# Designing a minibinder against TsaE

The target is TsaE, a tRNA threonylcarbamoyladenosine biosynthesis protein from a Dehalococcoidia bacterium. The site spans a strand near its N-terminus, the helix that follows, and its C-terminal end.

Target sequence: MTHTRVEFISRSPEDTQTFGKRMGQMAKANDIFLLTGPLGAGKTCLTQGIVWGLGCHEYARSPTFIIATIYQGRLPIYHLDLFRIESSLELLDIGVEEYLEGEGVCIIEWADRTNDLFPLDSIKINLEHTRNRTHRKITIIAPDTSSGNLLRDLVSGF

Starting binder, 80 residues: PPPPVPARAFSSREESDAYFERFAEEHPDETHLQIEFPDPGDDLPFTVILPFALFAGPEALSDEELLALVREAIRRYRAQ

In silico complex, binder last:
Amino acid sequence: MTHTRVEFISRSPEDTQTFGKRMGQMAKANDIFLLTGPLGAGKTCLTQGIVWGLGCHEYARSPTFIIATIYQGRLPIYHLDLFRIESSLELLDIGVEEYLEGEGVCIIEWADRTNDLFPLDSIKINLEHTRNRTHRKITIIAPDTSSGNLLRDLVSGF
Amino acid sequence: PPPPVPARAFSSREESDAYFERFAEEHPDETHLQIEFPDPGDDLPFTVILPFALFAGPEALSDEELLALVREAIRRYRAQ
Repeated sequence: MTHTRVEFISRSPEDTQTFGKRMGQMAKANDIFLLTGPLGAGKTCLTQGIVWGLGCHEYARSPTFIIATIYQGRLPIYHLDLFRIESSLELLDIGVEEYLEGEGVCIIEWADRTNDLFPLDSIKINLEHTRNRTHRKITIIAPDTSSGNLLRDLVSGF
Repeated sequence: PPPPVPARAFSSREESDAYFERFAEEHPDETHLQIEFPDPGDDLPFTVILPFALFAGPEALSDEELLALVREAIRRYRAQ
């Protein structure tokens, strides 16, 4: 499986949301975004962008306490936060498979808490702090087998 | 039409990261995006660097335009 890796330095929450909006505009059914990074690195900010890019104008907030929130854009949007999840069994109890196999878009914060349940063709996004307190290093790894993602289209043309 | 963008290959991710960090320091007024692919004829990563504004935001290129830009960069690199 070939992969495209993309990285950039976001200089502001607006940069992060602008990138997220492009990703939401390109997103297709069954796309899964796995977001990782420390607290305050901008996962929910990126999620807000993706939600807006899918045409949903609601304010996105992390569903940490309730684990999942659903928005409706041009596709259903399943926003999950796994911060409090301790095992793969807890994921199965909340029915995560139905979200992953559904015809919507999944956005999963803290996806590295349990990593063996997610499809190999998921789009992985890591956010890191830098020395500049307002900047973030954002790294995207997109397999070429996921449908409809621009990053995969760039790779597949080779 | 946007100008051609640079492309090059690196022998390791560490070299690619160092190059991009220096590139960003040398272009402090612009955010850039680094795209890494396998070289179709080689296993080494192949890198294209483009302005973030061409990828996302109000002046972003269409999917087709981005693809053409990246393919041209790779074609030019291979021709040298």

Nothing here was tested at the bench: all structures and effects on binding are computed predictions. Each round makes two substitutions in the parent, the best binder so far, and only an improvement replaces it. Because substitutions come in pairs, an outcome belongs to both.

## Round 1: proline 38 to alanine, leucine 66 to arginine

Pro38, in the binder's second strand, grazes the target's His3. Leu66, in its second helix, lies just within reach of the target's Arg22, Leu150 and Leu154. How is predicted binding affected?

Result: Very negatively. No reliable pose emerges. An arginine could repel the target's Arg22, and losing proline may loosen the backbone.

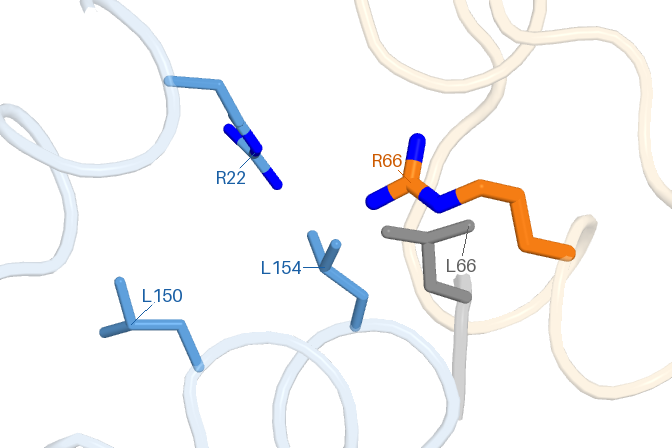
Leucine 66 to arginine near the target's Arg22, Leu150 and Leu154, with the old side chain gray, the new one orange and target residues blue. Dashes in these pictures mark polar contacts in a single prediction; the text follows the consensus of the predictions, so the two can differ.

## Round 2: glutamine 34 to aspartate, alanine 56 to tyrosine

The binder's strand residue Gln34 pairs backbones with the target's Glu7 and makes a further hydrogen bond to it. Ala56, in a loop, rests against the target's Thr18 and Arg22. Do these substitutions make a better predicted binder?

Result: No, a much worse one. The binder cannot be placed with confidence. Aspartate probably repels the target's Glu7, and tyrosine may be too large for alanine's space.

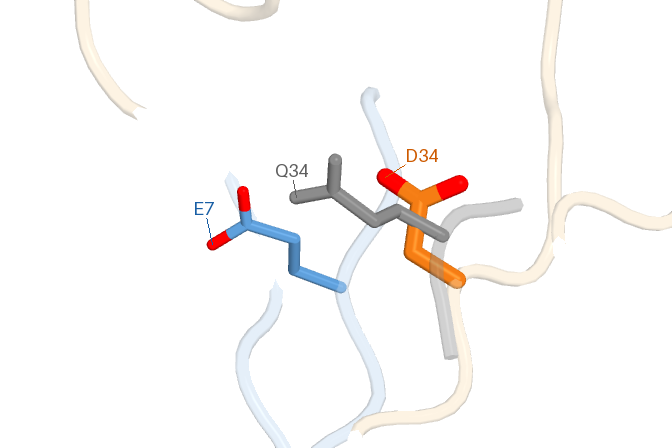
Glutamine 34 to aspartate beside the target's Glu7, overlaid on the parent's pose.

## Round 3: aspartate 29 to methionine, leucine 33 to phenylalanine

The binder's loop residue Asp29 brushes the target's Arg11, while Leu33, in the strand, sits against the target's Val6 and Phe8. Briefly, what happens to predicted binding?

Result: It is impaired. Met29 remains marginal, and Phe33 adds the target's Phe19 to leucine's contacts. The contacts do not explain the decline, though the ring may crowd this spot.

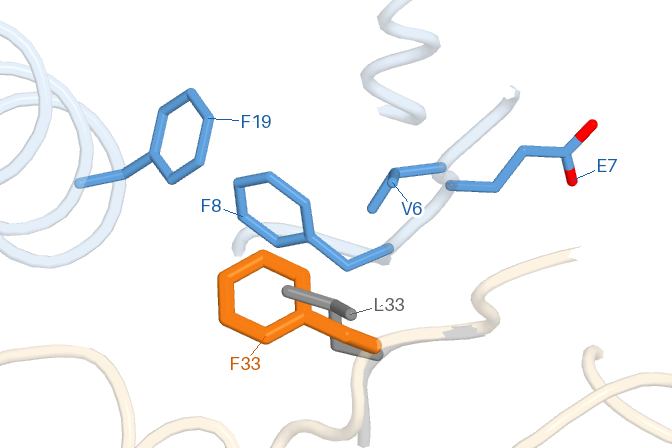
Leucine 33 to phenylalanine among the target's Val6, Glu7, Phe8 and Phe19.

## Round 4: alanine 56 to leucine, valine 70 to leucine

The binder's Ala56 touches the target's Thr18 and Arg22, and Val70, in the second helix, meets the target's Leu154. Which way does predicted affinity move?

Result: Sharply downward. The pose shifts: Leu56 keeps only the target's Thr18, Leu70 has no stable contact, and the binder's Phe55 leaves the target's Phe19 and Leu151. Extra bulk may push the surfaces out of register.

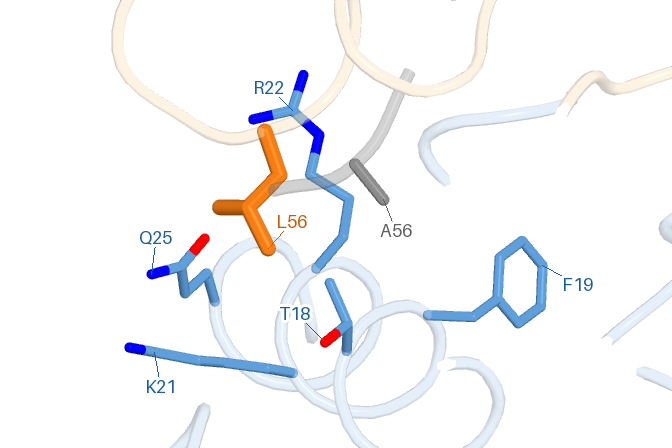
Alanine 56 to leucine near the target's Thr18, Phe19 and Arg22.

## Round 5: phenylalanine 20 to tyrosine, glutamate 30 to valine

Phe20, in the binder's first helix, covers the target's Glu7 and Phe8. The loop residue Glu30 hydrogen-bonds through its backbone to the target's Arg11. Is this pair a predicted upgrade over the parent?

Result: No, it is a major downgrade. The modelled pose becomes uncertain. Tyrosine's hydroxyl may be buried without a partner, or branched valine may distort the loop.

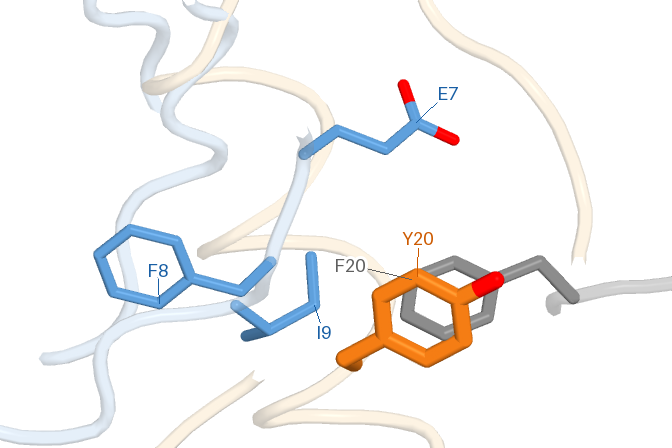
Phenylalanine 20 to tyrosine by the target's Glu7, Phe8 and Ile9, overlaid on the parent's pose.

## Round 6: aspartate 17 to glutamate, phenylalanine 37 to glutamate

Asp17, in the binder's first helix, is near the like-charged Glu7 of the target. The strand residue Phe37 nestles against the target's Val155 and Phe158. Is the pair predicted to help, hurt or be neutral?

Result: It hurts badly. Neither glutamate holds a contact with the target. Putting a charge against a hydrophobic patch is the likelier problem.

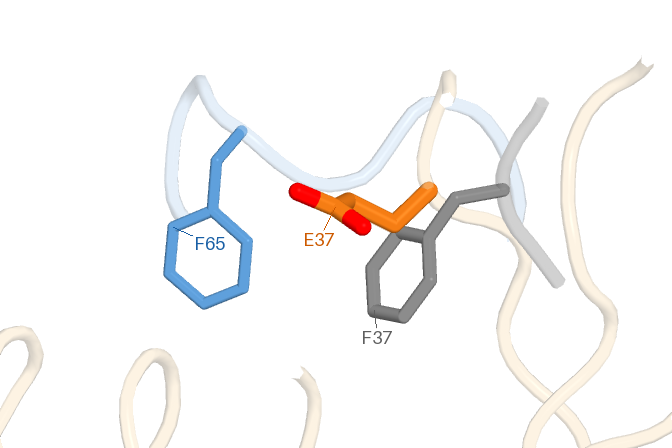
Phenylalanine 37 to glutamate near the target's Phe65, with the parent overlaid on the new pose.

## Round 7: arginine 13 to glutamate, threonine 31 to glutamine

Arg13, in the binder's first helix, lies against the target's Arg5, positive beside positive. The loop residue Thr31 hydrogen-bonds to the target's Arg11. How does predicted binding respond?

Result: Positively, and this becomes the parent. Glu13 forms a salt bridge with the target's Arg5. Gln31 lies against the target's Phe8 and Arg11 and hydrogen-bonds to Asp15 and the Ile9 backbone. Elsewhere, the binder's Phe55 trades the target's Leu151 for Met26. Both the charge reversal and glutamine's longer reach plausibly contribute.

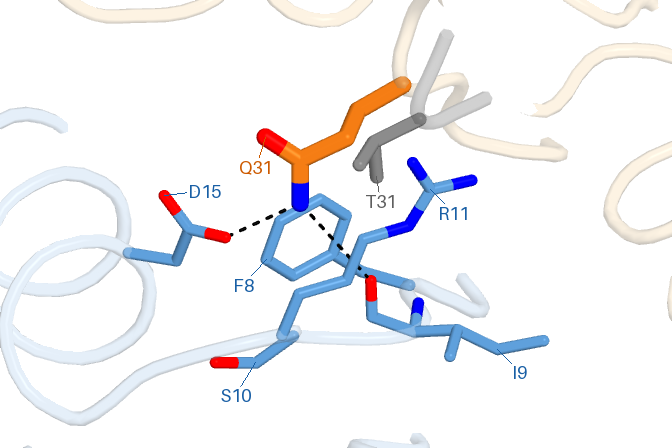
Threonine 31 to glutamine among the target's Phe8, Ile9, Arg11 and Asp15.

## Round 8: glutamate 13 to glycine, valine 70 to glutamine

The binder's Glu13 bridges to the target's Arg5, and Val70 contacts the target's Leu154. Is the variant predicted to be a better binder?

Result: No, a far worse one. Gly13 loses touch, Gln70 only skims the target's Leu154, Val155 and Phe158, and the binder's Glu36 loses its own salt bridge to the target's Arg5. Glycine may also weaken the helix, while polar glutamine probably suits the hydrophobic patch poorly.

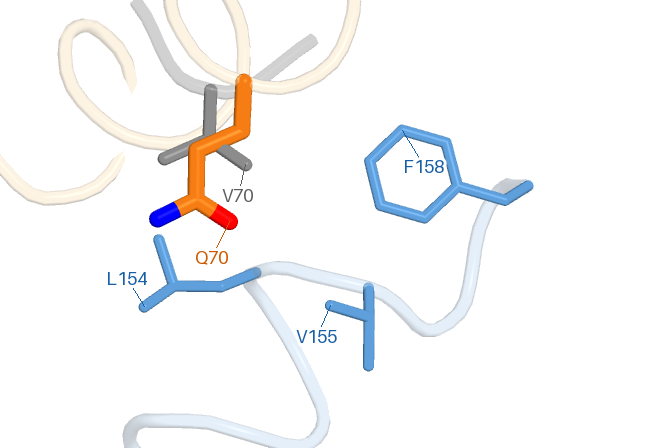
Valine 70 to glutamine facing the target's Leu154, Val155 and Phe158.

## Round 9: phenylalanine 52 to isoleucine, arginine 78 to glutamate

The binder's loop residue Phe52 sits among the target's Phe8, Thr18 and Phe19. Arg78, in the second helix, hydrogen-bonds to the backbone of the target's Phe158. In short, what is the predicted effect on binding?

Result: It suffers. Ile52 keeps the target's Phe8 but swaps the other two for Val155 and Phe158. Glu78 makes no lasting contact, and the binder's Glu21 and Gln31 each lose a polar link. Isoleucine probably fills the aromatic pocket less well, and glutamate cannot donate arginine's hydrogen bond.

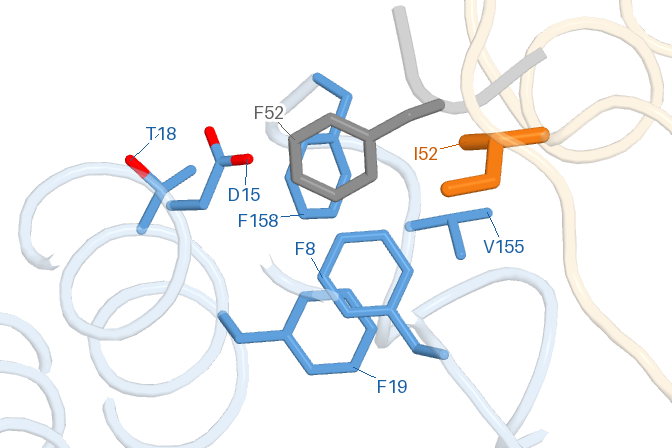
Phenylalanine 52 to isoleucine with the target's Phe8, Thr18, Phe19, Val155 and Phe158.

## Round 10: leucine 33 to valine, aspartate 63 to isoleucine

The binder's Leu33 contacts the target's Val6. Asp63, in the second helix, forms a salt bridge with the target's Arg22 and touches Leu150. In which direction does predicted affinity go?

Result: Nowhere; it stays about level, and the parent is kept. Val33 only grazes the target's strand. Ile63 meets the target's Met26 and Asp153, while the binder's Phe55 stops packing against the target's Arg22 and Met26. Gains and losses may roughly cancel.

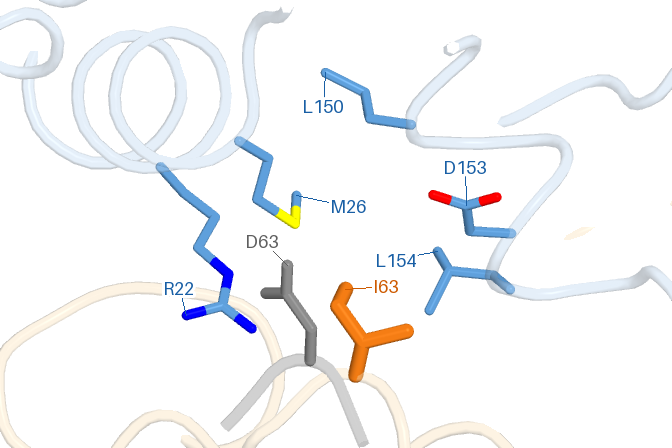
Aspartate 63 to isoleucine near the target's Arg22, Met26, Leu150 and Asp153.

## Round 11: leucine 33 to valine, glutamate 36 to isoleucine

The binder's Leu33 still touches the target's Val6. Along the same strand, Glu36 lies against the target's Arg5, with both backbone pairing and a salt bridge. Is this a predicted upgrade?

Result: Yes, and both substitutions carry forward. Val33 again makes only light contact. Ile36 gives up the salt bridge but keeps the backbone pairing and lies across the target's Arg5 and Glu7. The binder's Ala24 gains a backbone hydrogen bond to the target's Arg11. Valine and isoleucine both favor strands, so they may steady the paired edge.

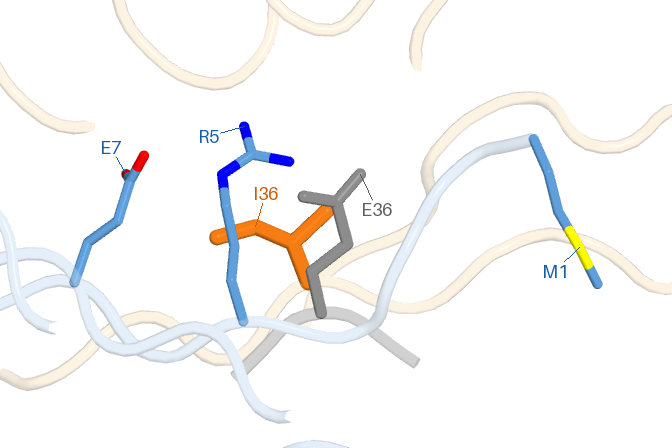
Glutamate 36 to isoleucine beside the target's Met1, Arg5 and Glu7.

## Round 12: phenylalanine 37 to aspartate, phenylalanine 55 to aspartate

The binder's Phe37 now touches the target's Thr4. The loop residue Phe55 lies against the target's Phe19, Arg22 and Met26, its backbone hydrogen-bonded to Arg22. How does this rate for predicted binding: helpful, harmful or neutral?

Result: Very harmful. No dependable pose is found. Two small charged groups probably cannot replace rings that cover largely nonpolar surface.

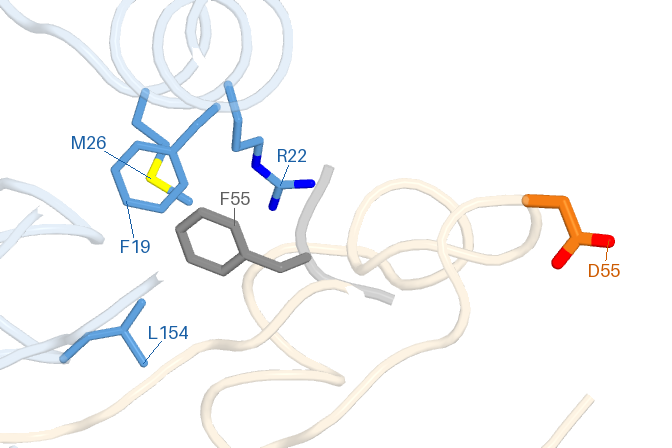
Phenylalanine 55 to aspartate by the target's Phe19, Arg22 and Met26, overlaid on the parent's pose.

## Round 13: glutamate 21 to tryptophan, phenylalanine 52 to isoleucine

Glu21, in the binder's first helix, touches the target's Ile9 and forms a salt bridge with Lys137. Phe52 contacts the target's Phe8, Thr18 and Phe19. How is predicted binding affected?

Result: Very negatively. The binder has no convincing placement. Both variants carrying Ile52 fare poorly, suggesting that the ring matters, and replacing a salt bridge with bulky tryptophan may add to the cost.

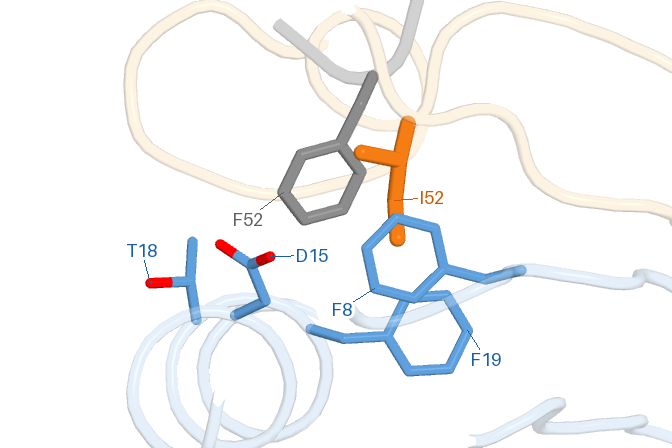
Phenylalanine 52 to isoleucine near the target's Phe8, Thr18 and Phe19, overlaid on the parent's pose.

## Round 14: glutamate 13 to arginine, leucine 67 to valine

The binder's Glu13 is paired with the target's Arg5. Leu67, in the second helix, rests on the target's Asp153 and Leu154. Does this make a better predicted binder?

Result: No, a worse one. Arg13 scarcely reaches the target's Arg5, and Val67 keeps only Leu154. The lost charge pairing and the shorter side chain could each be responsible.

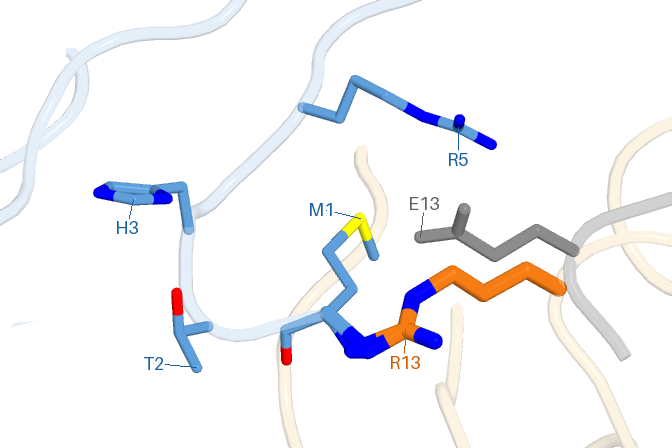
Glutamate 13 to arginine near the target's Met1, His3 and Arg5.

## Round 15: aspartate 17 to glutamate, glutamine 31 to tyrosine

The binder's Asp17 now bridges to the target's Arg5 and Lys137, still close to Glu7. Gln31 touches the target's Phe8 and Arg11 and hydrogen-bonds to Asp15 and the Ile9 backbone. Briefly, what does the pair do to predicted binding?

Result: It impairs it. Glu17 preserves aspartate's contacts. Tyr31 keeps the bond to the target's Asp15 but loses the one to Ile9, suggesting that glutamine's flexible amide fits better.

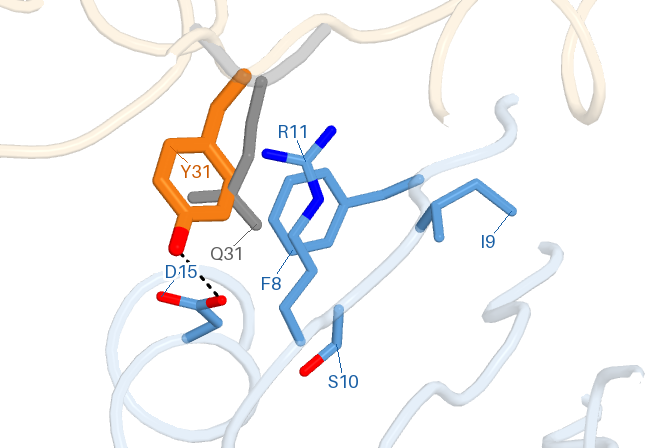
Glutamine 31 to tyrosine among the target's Phe8, Ile9, Arg11 and Asp15.

## Round 16: glutamate 13 to lysine, aspartate 43 to glutamate

The binder's Glu13 has its salt bridge to the target's Arg5. Asp43, in the third strand, touches the target's Met1 and makes a backbone hydrogen bond to Thr2. Which way does predicted affinity move?

Result: Steeply downward. Lys13 sets a positive charge against the target's Arg5, Glu43 disengages, and the binder's Phe55, Ala56 and Arg78 each shed a contact. Repulsion is a likely contributor.

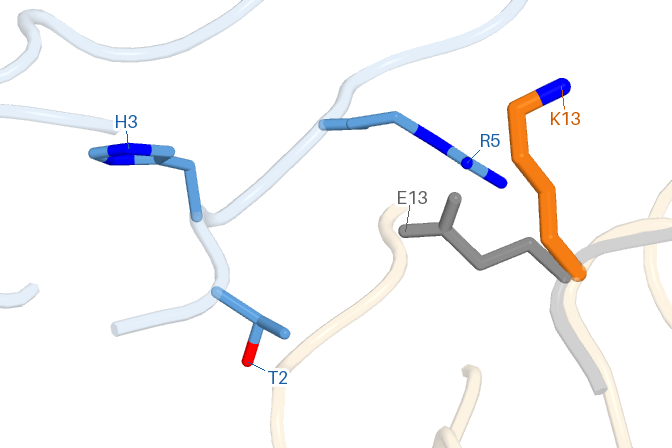
Glutamate 13 to lysine beside the target's Thr2, His3 and Arg5.

## Round 17: serine 16 to valine, glutamate 25 to serine

Both lie in the binder's first helix. Ser16 brushes the target's Arg5, and Glu25 has no consistent contact. Is the pair a predicted upgrade on the parent?

Result: No, it is a downgrade. The binder adopts a different pose, with neither new residue settled against the target. Contacts offer no explanation, but both substitutions could weaken the helix.

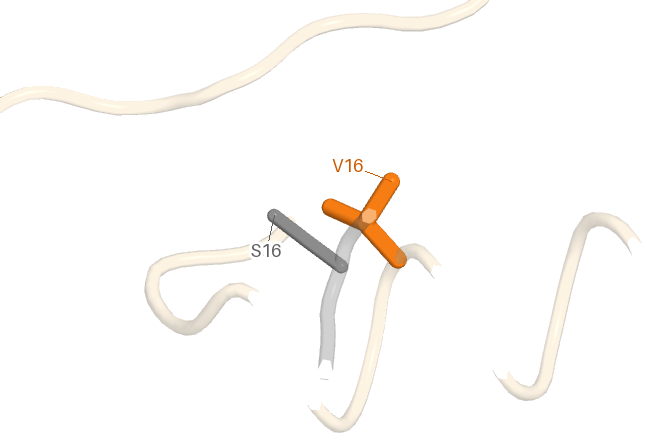
Serine 16 to valine, with the parent overlaid on the new pose and no target residue close enough to draw.

## Round 18: serine 16 to isoleucine, leucine 54 to serine

The binder's Ser16 lightly touches the target's Arg5, and the loop residue Leu54 just reaches the target's Arg22. Should this help, hurt or leave predicted binding alone?

Result: It hurts. Ile16 stays marginal and Ser54 loses contact. The binder's Glu21 drops its salt bridge to the target's Lys137, and Phe55 leaves the target's Met26. The effect may be indirect, through how the helix and loop sit.

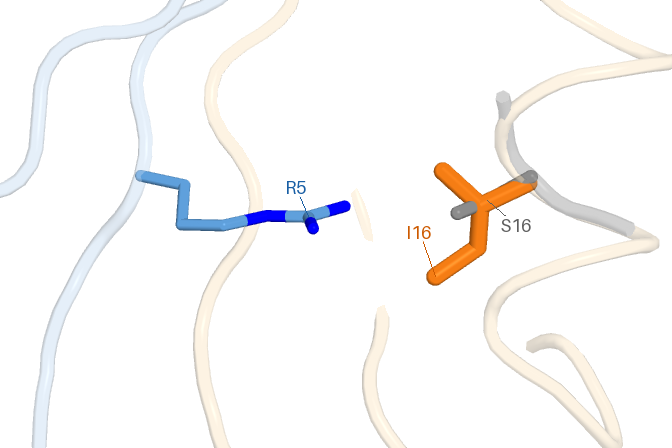
Serine 16 to isoleucine near the target's Arg5.

## Round 19: aspartate 17 to glutamate, glutamine 34 to asparagine

The binder's Asp17 bridges to the target's Arg5 and Lys137, near Glu7. Gln34 holds the target's Glu7 through backbone pairing and another hydrogen bond. How does predicted binding respond?

Result: Positively, and both substitutions are kept. Glu17 retains both salt bridges and now also packs against the target's Glu7 and Lys137, while Asn34 preserves glutamine's bonds. The binder's Glu13 exchanges its bridge to the target's Arg5 for a hydrogen bond to His3, and Asp43 pairs backbones with the target's Met1. The shorter amide may make room for the longer acid.

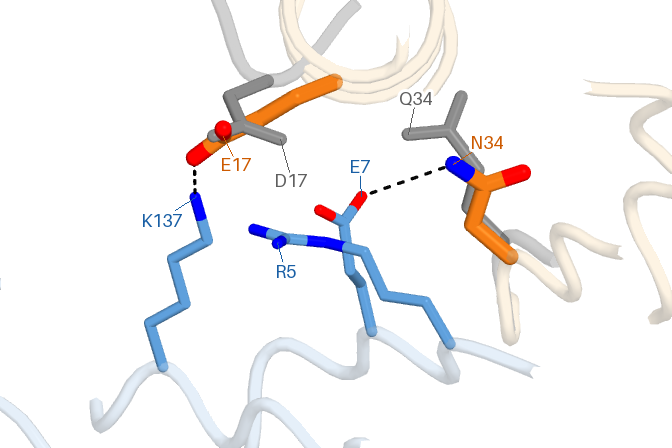
Aspartate 17 to glutamate and glutamine 34 to asparagine with the target's Arg5, Glu7 and Lys137.

## The final design

The round 19 variant is the best overall. It carries Glu13, Glu17, Gln31, Val33, Asn34 and Ile36, has a confidently modelled interface, and is predicted to bind far better than the starting binder.

Final sequence: PPPPVPARAFSSEEESEAYFERFAEEHPDEQHVNIIFPDPGDDLPFTVILPFALFAGPEALSDEELLALVREAIRRYRAQ

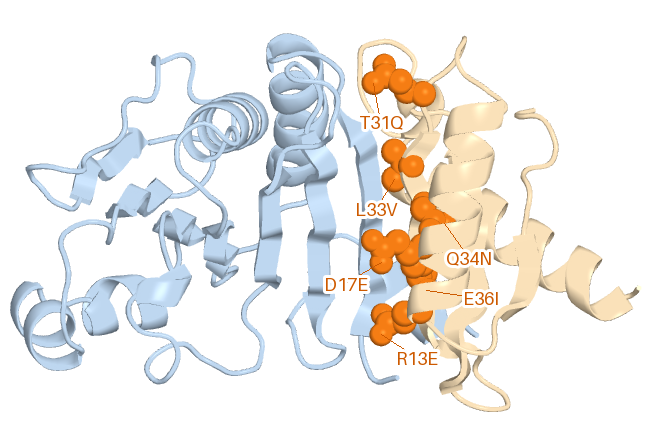
The final complex, with the target pale blue, the binder pale orange and side chains that differ from the start as orange spheres.

## What TsaE wants from a binder

The predictions favor a binder strand paired with the target's Arg5 and Glu7, with a neutral amide at binder position 34 and branched hydrophobic residues at 33 and 36. They favor acids at binder positions 13, 17 and 21, facing the target's His3, Arg5 and Lys137, and glutamine at 31 to reach the target's Ile9 backbone and Asp15.

Nonpolar contacts carry the rest of the modelled interface. The binder's Phe20 covers the target's strand, Phe52 and Phe55 meet the target's Phe19 and its neighbors, and Phe37, Leu67 and Val70 face the target's C-terminal end. The binder's Asp63 bridges to the target's Arg22, though a variant without it is predicted to bind about as well.

With the caution that no substitution was tried alone, the predictions argue against a positive charge at binder position 13, an acid at 34, 37 or 55, losing the ring at 52, and extra bulk at 16, 56 or 70.